# Substitutions in a minibinder against thiamin-phosphate pyrophosphorylase

The target is thiamin-phosphate pyrophosphorylase from Campylobacterota, possibly a single domain of it.

Target sequence: MLYALVDRETLIQRDISLQEHLTNLRRFQIPILQYRNKIGNLPEKRADLLTIRQYYKGTLIINDTIELIDMADGLHVGQEDIATYSDNPEDAIRYIRQKIGDKLLGLSTHNLKEIEQANRLDIDYIGLGAYRPTDTKKSASVGGEALLELAKASTHPVAIIGGVRLNDDFDSHIKYKVIGSGLYSS

Starting binder, the initial reference: MTPEERFRYLQRAQEFLEDDDDSSDRAKEFYELREEFKDSGNDEYYEQALELLREFVRKVRERR

Folding the sequences together gives this model.
Amino acid sequence: MLYALVDRETLIQRDISLQEHLTNLRRFQIPILQYRNKIGNLPEKRADLLTIRQYYKGTLIINDTIELIDMADGLHVGQEDIATYSDNPEDAIRYIRQKIGDKLLGLSTHNLKEIEQANRLDIDYIGLGAYRPTDTKKSASVGGEALLELAKASTHPVAIIGGVRLNDDFDSHIKYKVIGSGLYSS
Amino acid sequence: MTPEERFRYLQRAQEFLEDDDDSSDRAKEFYELREEFKDSGNDEYYEQALELLREFVRKVRERR
Repeated sequence: MLYALVDRETLIQRDISLQEHLTNLRRFQIPILQYRNKIGNLPEKRADLLTIRQYYKGTLIINDTIELIDMADGLHVGQEDIATYSDNPEDAIRYIRQKIGDKLLGLSTHNLKEIEQANRLDIDYIGLGAYRPTDTKKSASVGGEALLELAKASTHPVAIIGGVRLNDDFDSHIKYKVIGSGLYSS
Repeated sequence: MTPEERFRYLQRAQEFLEDDDDSSDRAKEFYELREEFKDSGNDEYYEQALELLREFVRKVRERR
């Protein structure tokens, strides 16, 4: 299932407006879309979410910015994001769940230890990446088919991310293929 | 993916078998298959290494 990642920094780098990108995305049947903006302030993120809702009627996930959850169908957080709430991931997720209720909650993972931790958390899916890691460190993401085997340790649905292409095919244990760069026109 | 990338991915996965006290024989087998894949480029060794990893992951999941 296709999971689009719309990233504000990437739009800026490629000189593509949000409206132009959303218009182009209509050519794909995208059941779920994440809005990510690591650089904007809260009013800018709010304006972007309003624009997204005009163009996109599917499931909308916001990255990190829990304050805007009322404008979204779910929240996606990374390991550093949950650490800001508590050193205990279970406590951090309980806090987040209190704020978002039964809306979708996704958590980024990168290795077997993080997958096993996530199995104990009240979340709806994991992100697992990178499928095509860009660094050569031994501590980097596992990558490739080995990463897909690690995905089988998850008790939650898996969204595979990181260098994923439109023509990548995954077995049924992978629910979502998350694509960012492959969906941009330039 | 290139054979070099696949070898690197197996190297990173090796850690998880080595860190598990109950998997030392499997970790040794995995290492040998990984090195045979590196030396020969034969995908059969790569697939066997993935099969060992799959078995290991199944064990980890069942420990709950």

Every structure and every effect on binding described here is computed, not measured in an experiment.

## 1. Leucine in place of Phe16

Phe16, in the binder's first helix, rests against the target's Asn111 and Leu112. Does leucine here leave the predicted affinity intact?

Predicted affinity actually increases, and this mutant becomes the reference. Leu16 meets the target's Leu150 instead, while the binder's Tyr9 loses touch with target Val142 and its Arg12 trades a hydrogen bond to target Ser141 for simple packing. A compact aliphatic side chain probably suits this hydrophobic patch better than a rigid ring.

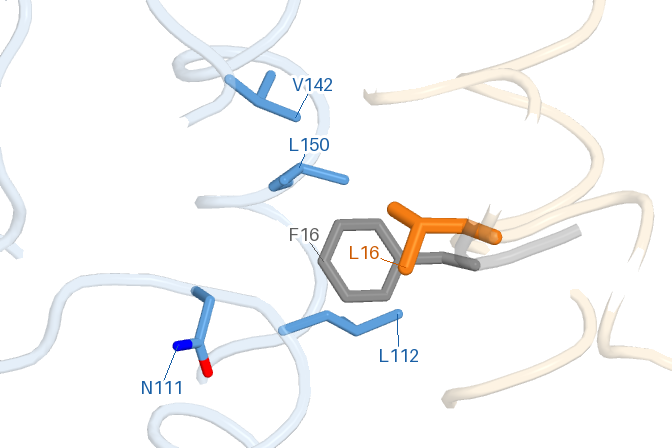
Leucine in place of Phe16 near target Asn111, Leu112, Val142 and Leu150, with the old side chain gray, the new one orange and target residues blue. The close-ups each come from a single predicted structure, whose polar contacts are dashed; only those that persist from model to model count as bonds in the text.

## 2. Lysine in place of Arg61

Arg61, in the binder's third helix, hydrogen-bonds to the backbone of target Lys152. Would lysine be expected to hurt binding?

Yes, it is predicted to hurt, so the reference stands. Lys61 only grazes the target's Lys152, Ala153 and Ser154. The positive charge is preserved, which points to the missing backbone hydrogen bond as the likely cost.

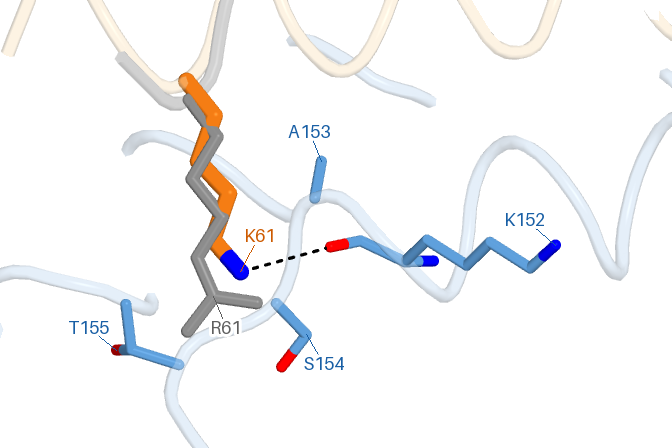
Lysine in place of Arg61, with target Lys152, Ala153, Ser154 and Thr155.

## 3. Phenylalanine in place of Leu53

Leu53, in the binder's third helix, lies against the target's helical Ala146 and Glu149. Does phenylalanine raise, lower or preserve predicted binding?

It lowers predicted binding sharply, and leucine stays. Phe53 touches the same residues plus target Leu150, but the binder's Val60 parts from target Glu116. The ring may be too bulky for the space between the helices, disturbing the fit farther along.

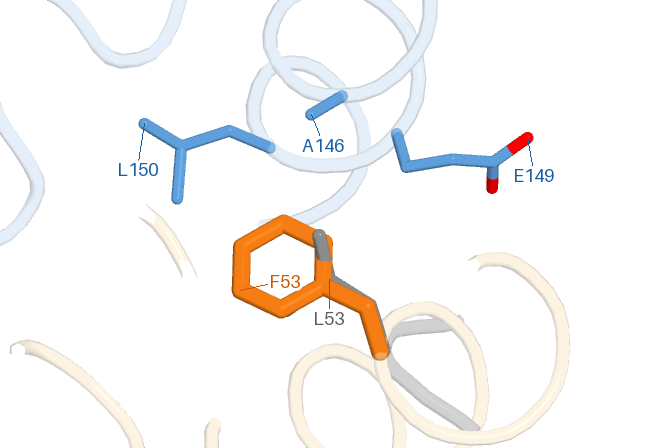
Phenylalanine in place of Leu53, with target Ala146, Glu149 and Leu150.

## 4. Tyrosine in place of Leu50

One turn earlier in that helix, the binder's Leu50 sits against target Glu145 and Ala146. Would a tyrosine mutant be preferred over the reference in the predictions?

No, the reference is predicted to bind far better. The mutant cannot be placed reliably on the target, so its contacts are unknown. Plausibly, a long ring with a polar tip cannot take over leucine's close fit against a small alanine.

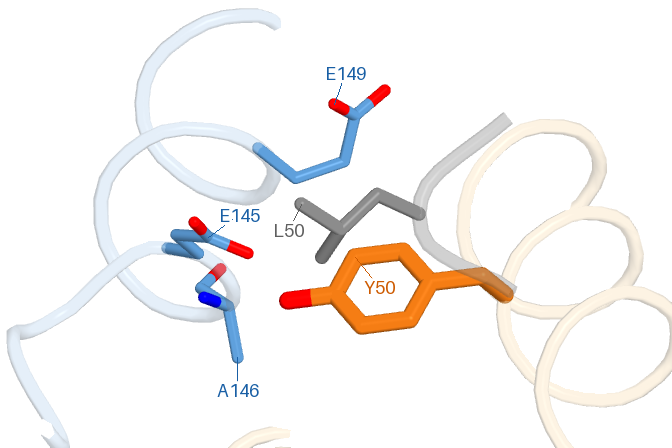
Tyrosine in place of Leu50, with target Glu145, Ala146 and Glu149.

## 5. Asparagine in place of Arg12

Arg12, in the binder's first helix, leans on the target loop at Ala140, Ser141 and Val142. Does asparagine leave the predicted affinity intact?

Predicted affinity in fact rises, and this mutant, which also carries Leu16, is the new reference. Asn12 still touches Ala140 and Ser141 and forms hydrogen bonds to the target backbone at Ser139 and Ser141. The binder's Ala13 now meets Val142. A short amide can both donate and accept hydrogen bonds, and it probably pairs with the loop while letting the helix sit close.

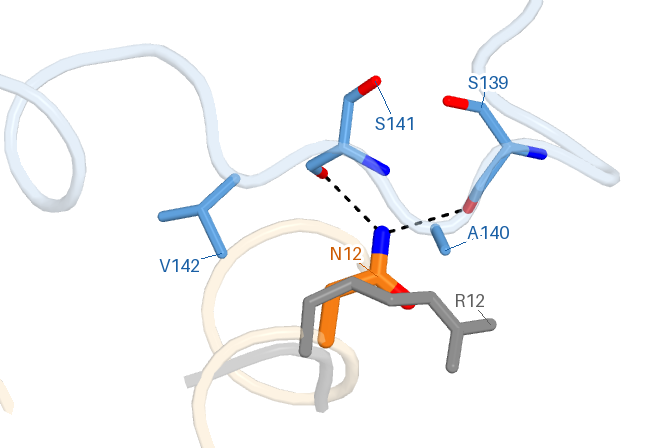
Asparagine in place of Arg12, with target Ser139, Ala140, Ser141 and Val142.

## 6. Leucine in place of Ala13

Ala13, in the binder's first helix, touches Val142 in the target loop. Would leucine be expected to hurt binding?

Yes, it is predicted to hurt badly, and alanine is kept. Leu13 reaches target Leu150 as well as Val142, but the binder's Leu16 loses Leu150. Among other rearrangements, the binder's Tyr9 and Asn12 give up packing with target Gly144 and Ser141, respectively. The larger side chain seems to crowd out its neighbors.

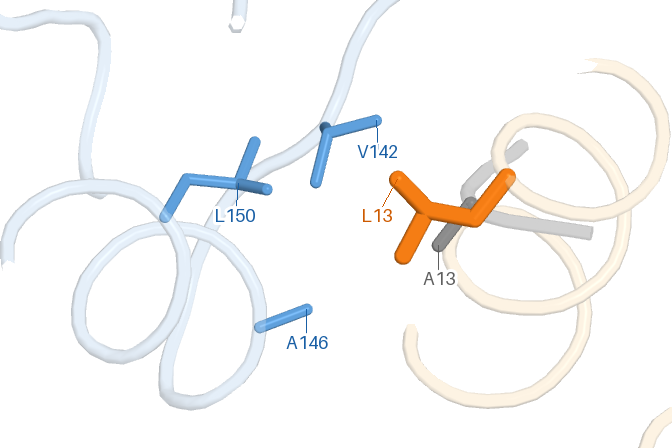
Leucine in place of Ala13, with target Val142, Ala146 and Leu150.

## 7. Tyrosine in place of Asp20

Asp20, in a binder loop, has no lasting contact with the target. Does tyrosine raise, lower or preserve predicted binding?

Predicted binding falls steeply, so the reference is unchanged. Tyr20 lies against target Leu112 and Glu116 and hydrogen-bonds to the latter. However, the binder's Asn12 slips from target Ala140 to Val142, Ala13 loses Val142, and Arg61 loses a hydrogen bond to the target's Ser154 backbone. The new contacts may come at the expense of more useful ones.

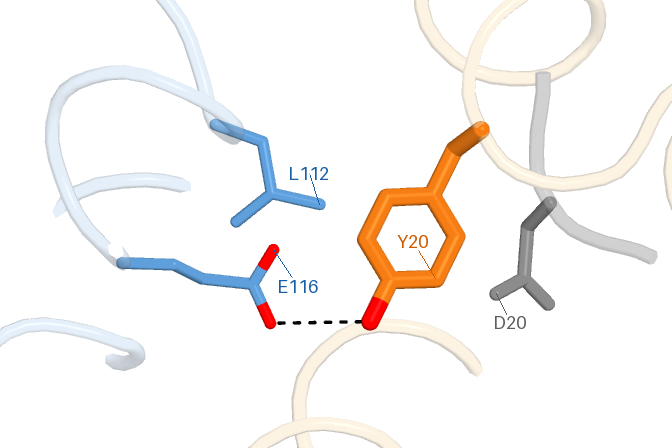
Tyrosine in place of Asp20, with target Leu112 and Glu116 and the old binder overlaid on the new pose.

## 8. Lysine in place of Arg61, alongside Asn12

In the current reference, the binder's Arg61 hydrogen-bonds to the target backbone at Lys152 and Ser154. Would the predictions prefer a lysine mutant in this setting?

No; neither is predicted to bind appreciably better, and arginine remains. Lys61 gives up the bond to Ser154 but holds the one to Lys152, which it lacked in mutant 2. Together, these mutants suggest that the Lys152 bond matters more, and that lysine makes it less dependably than arginine.

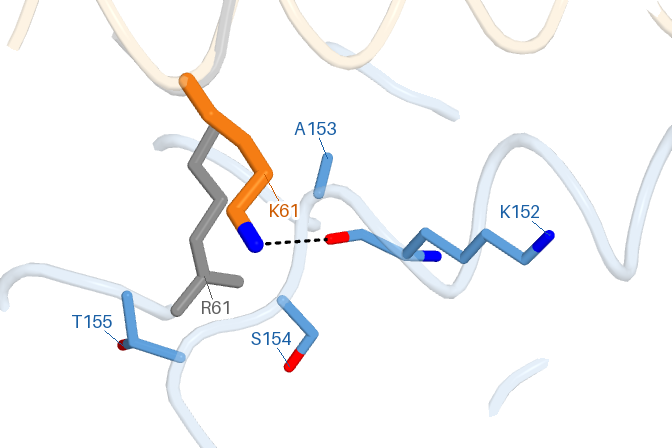
Lysine in place of Arg61 in the Asn12 design, with target Lys152, Ala153, Ser154 and Thr155.

## 9. Phenylalanine in place of Leu53, alongside Asn12

The binder's Leu53 now contacts target Leu150 as well as Ala146 and Glu149. Does phenylalanine leave the predicted affinity intact here?

No, predicted affinity drops heavily, and the substitution is set aside. Phe53 keeps the same partners, and the binder's Val60 and Arg61 add contacts. Yet its Ala13 loses target Val142, and its Leu16 loses target Leu112 and Leu150. As in mutant 3, the ring appears to wedge other parts of the binder away.

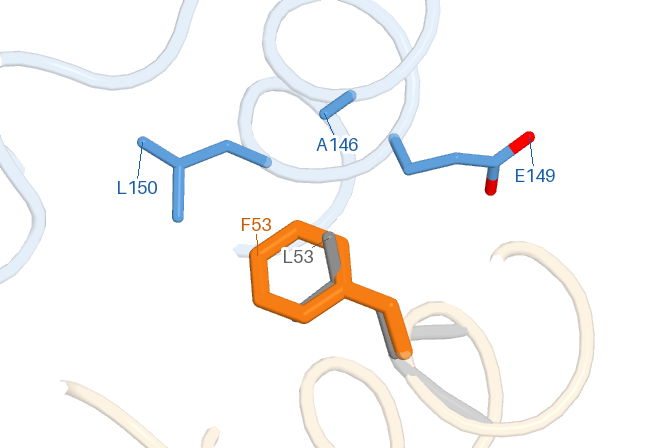
Phenylalanine in place of Leu53 in the Asn12 design, with target Ala146, Glu149 and Leu150.

## 10. Isoleucine in place of Leu17

Leu17, in the binder's first helix, does not consistently touch the target. Would isoleucine be expected to hurt binding?

Yes, the predicted binding is weaker, so leucine is retained. Ile17 also stays clear of the target, but the binder's Ala13 and Leu16 lose target Val142 and Leu112, respectively. The effect is presumably indirect: isoleucine branches next to the backbone and may alter how the helix packs within the binder.

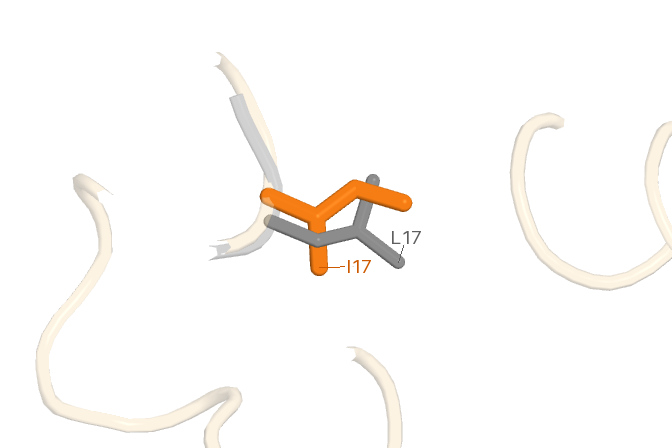
Isoleucine in place of Leu17, with no target residue near enough to draw.

## 11. Tryptophan in place of Leu16

The binder's Leu16 nestles against the target's Leu112 and Leu150. Does tryptophan raise, lower or preserve predicted binding?

It lowers predicted binding greatly, and Leu16 stays. Trp16 keeps both partners and adds target Asn111 and Ile115, while the binder's Asn12 stops packing against target Ser141. Leucine has now outperformed both phenylalanine and tryptophan, suggesting that this patch rewards a compact fit over a broad aromatic surface.

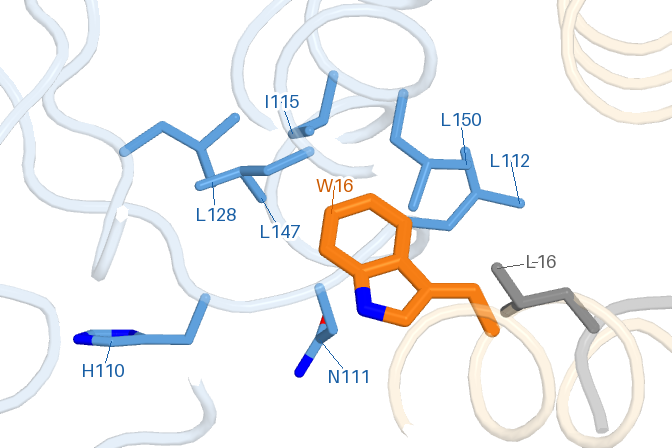
Tryptophan in place of Leu16, with target residues including Asn111, Leu112, Ile115 and Leu150.

## 12. Lysine in place of Arg54

Arg54, in the binder's third helix, lies along target Glu149 and forms a salt bridge with it, close to the like-charged target Lys152. Would a lysine mutant be preferred in the predictions?

No, the reference is expected to bind better and is kept. Lys54 still touches Glu149 and remains near Lys152, but the salt bridge is gone. The binder's Ala13 also loses target Val142, and its Arg61 loses the bond to target Ser154. Lysine probably retains the repulsion without the pairing that arginine's longer, forked side chain provides.

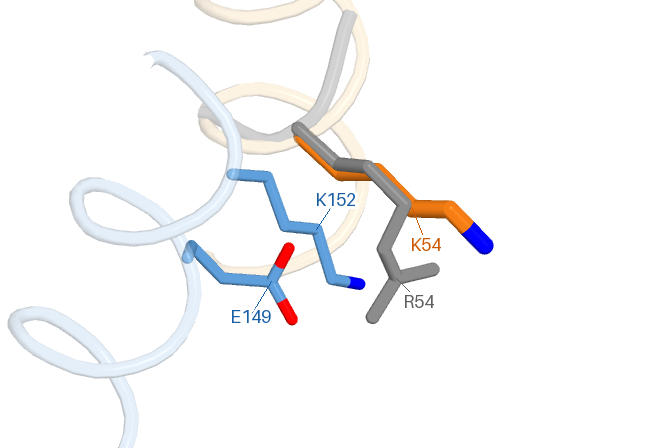
Lysine in place of Arg54, with target Glu149 and Lys152.

## 13. Aspartate in place of Leu53

The binder's Leu53 covers target Ala146, Glu149 and Leu150. Does aspartate leave the predicted affinity intact?

No, predicted affinity drops drastically, and the reference holds. No trustworthy arrangement of the complex emerges. Aspartate would put a negative charge on a largely nonpolar patch beside the acidic Glu149, probably adding repulsion while sacrificing hydrophobic packing.

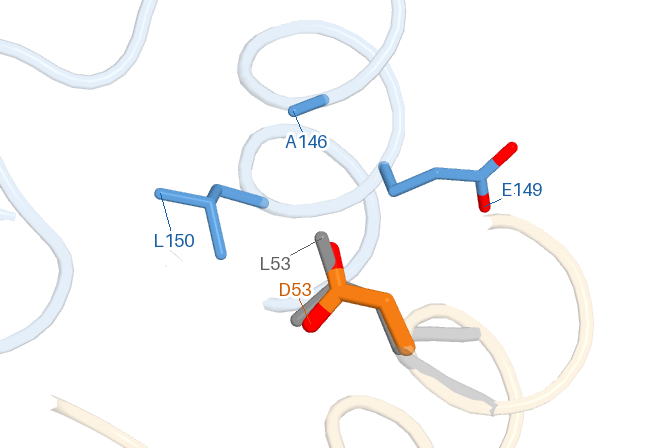
Aspartate in place of Leu53, with target Ala146, Glu149 and Leu150 and the mutant overlaid on the reference pose.

## 14. Methionine in place of Leu50

The binder's Leu50 rests on target Glu145 and Ala146. Would methionine be expected to hurt binding?

Yes, it is predicted to hurt a great deal, so Leu50 remains. Met50 touches the same residues. Elsewhere, the binder's Asn12 and Val60 gain contacts, and its Arg61 loses the bond to target Ser154, a loss tolerated in mutant 8. The contacts do not explain so large a drop, though the tyrosine result also hints that leucine's particular shape matters here.

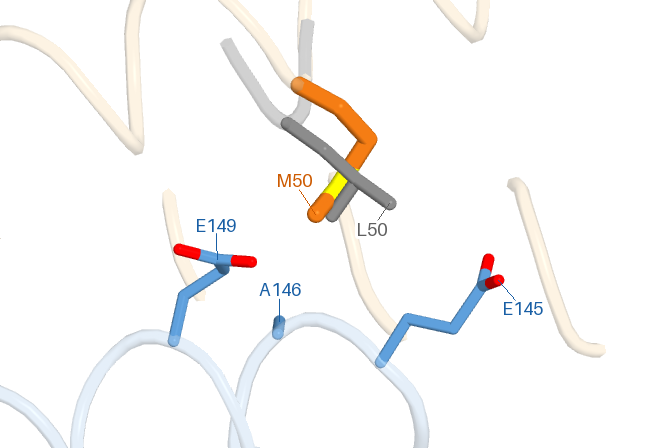
Methionine in place of Leu50, with target Glu145, Ala146 and Glu149.

## 15. Glycine in place of Tyr46

Tyr46, in the binder's third helix, lies against target Glu145 and hydrogen-bonds to it. Does glycine raise, lower or preserve predicted binding?

It lowers predicted binding, and tyrosine is kept. Gly46 has no lasting hold on the target, and the binder settles into a different position. Its Tyr9 picks up target Glu145 and Ala146, but Arg6 loses its salt bridge to Glu145, and Met1 leaves target Tyr131 and Gly144. Tyr46 likely anchors this end of the interface, and glycine may also loosen the helix.

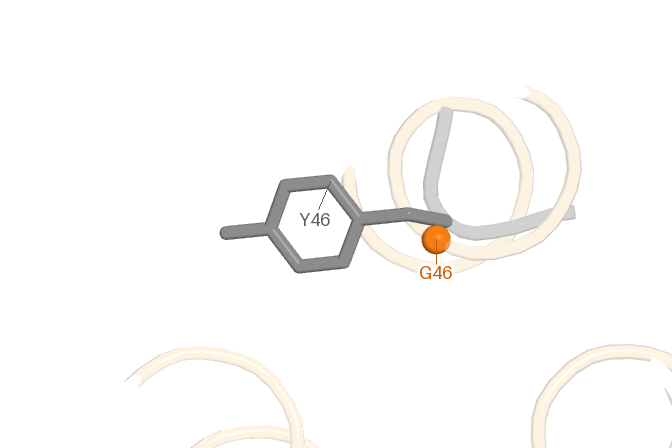
Glycine in place of Tyr46, with the old binder overlaid on the new pose and no target residue near enough to draw.

## 16. Valine in place of Leu53

In the reference, the binder's Leu53 spans target Ala146, Glu149 and Leu150. Would the predictions prefer a valine mutant?

No, the reference is predicted to bind much better and stays in place. Val53 merely brushes Ala146 and Glu149. Contacts rearrange around it: the binder's Leu16 loses target Leu112, and its Glu47 comes near the like-charged target Glu145. Valine seems too short where phenylalanine seemed too bulky, so being hydrophobic is apparently not enough.

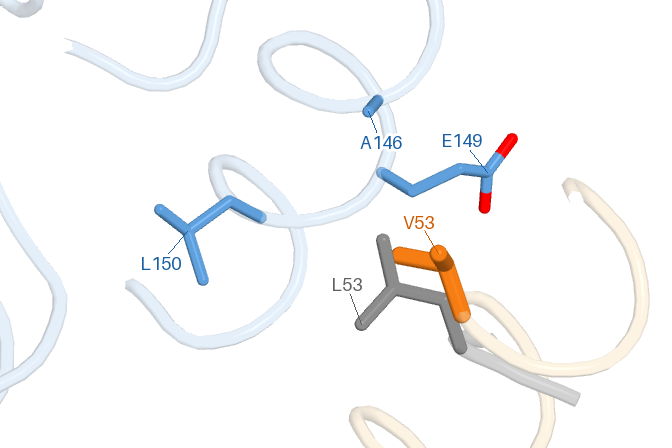
Valine in place of Leu53, with target Ala146, Glu149 and Leu150.

## 17. Threonine in place of Val57

Val57, in the binder's third helix, sits against target Leu150, Lys152 and Ala153. Does threonine leave the predicted affinity intact?

No, predicted affinity drops severely, and valine is retained. The mutant's position on the target is too uncertain to describe. Threonine has nearly valine's shape but swaps a methyl for a hydroxyl, so the likely problem is a polar group in a hydrophobic contact.

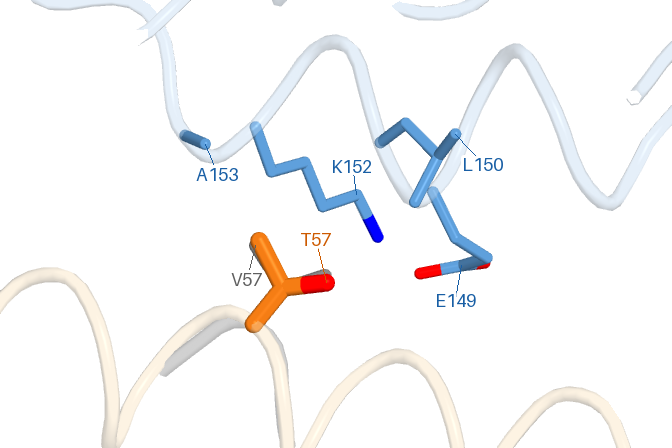
Threonine in place of Val57, with target Glu149, Leu150, Lys152 and Ala153 and the mutant overlaid on the reference pose.

## The resulting design and what the target favors

The best design overall is mutant 5, with leucine in place of Phe16 and asparagine in place of Arg12. It is predicted to bind better than the starting binder, and its interface is modelled with confidence.

Final binder: MTPEERFRYLQNAQELLEDDDDSSDRAKEFYELREEFKDSGNDEYYEQALELLREFVRKVRERR

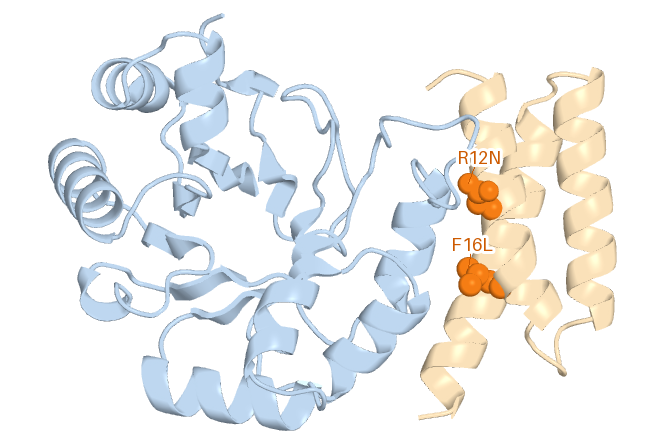
The whole final complex, with the target pale blue, the binder pale orange and the side chains that differ from the start as orange spheres.

The predictions favor closely fitted aliphatic side chains against the target's helices. The binder's Leu50, Leu53 and Val57 follow the surface from target Glu145 to Ala153, and every replacement tried at these positions is strongly disfavored. Binder position 16 likewise does best with leucine, between target Leu112 and Leu150.

Against the target loop from Ser139 to Val142, the predictions favor short side chains: asparagine at binder position 12 for backbone hydrogen bonds, and alanine at 13. Around the hydrophobic center, they favor the binder's Tyr46 for target Glu145 and Arg54 for target Glu149. Binder position 61 appears to need a hydrogen-bond donor for the target's Lys152 backbone, with arginine the more dependable choice. The binder's Met1, Arg6, Arg8, Tyr9, Phe56 and Val60 also meet the target, but their preferences are untested.

The predictions argue against extra bulk at binder positions 13, 16, 50 and 53, a shorter or charged side chain at 53, and a polar one at 57. They also disfavor isoleucine at 17 and tyrosine at 20, where the original residues do not steadily touch the target. Added contacts alone are a poor guide, since the modelled interface does best when each side chain fits without displacing its neighbors.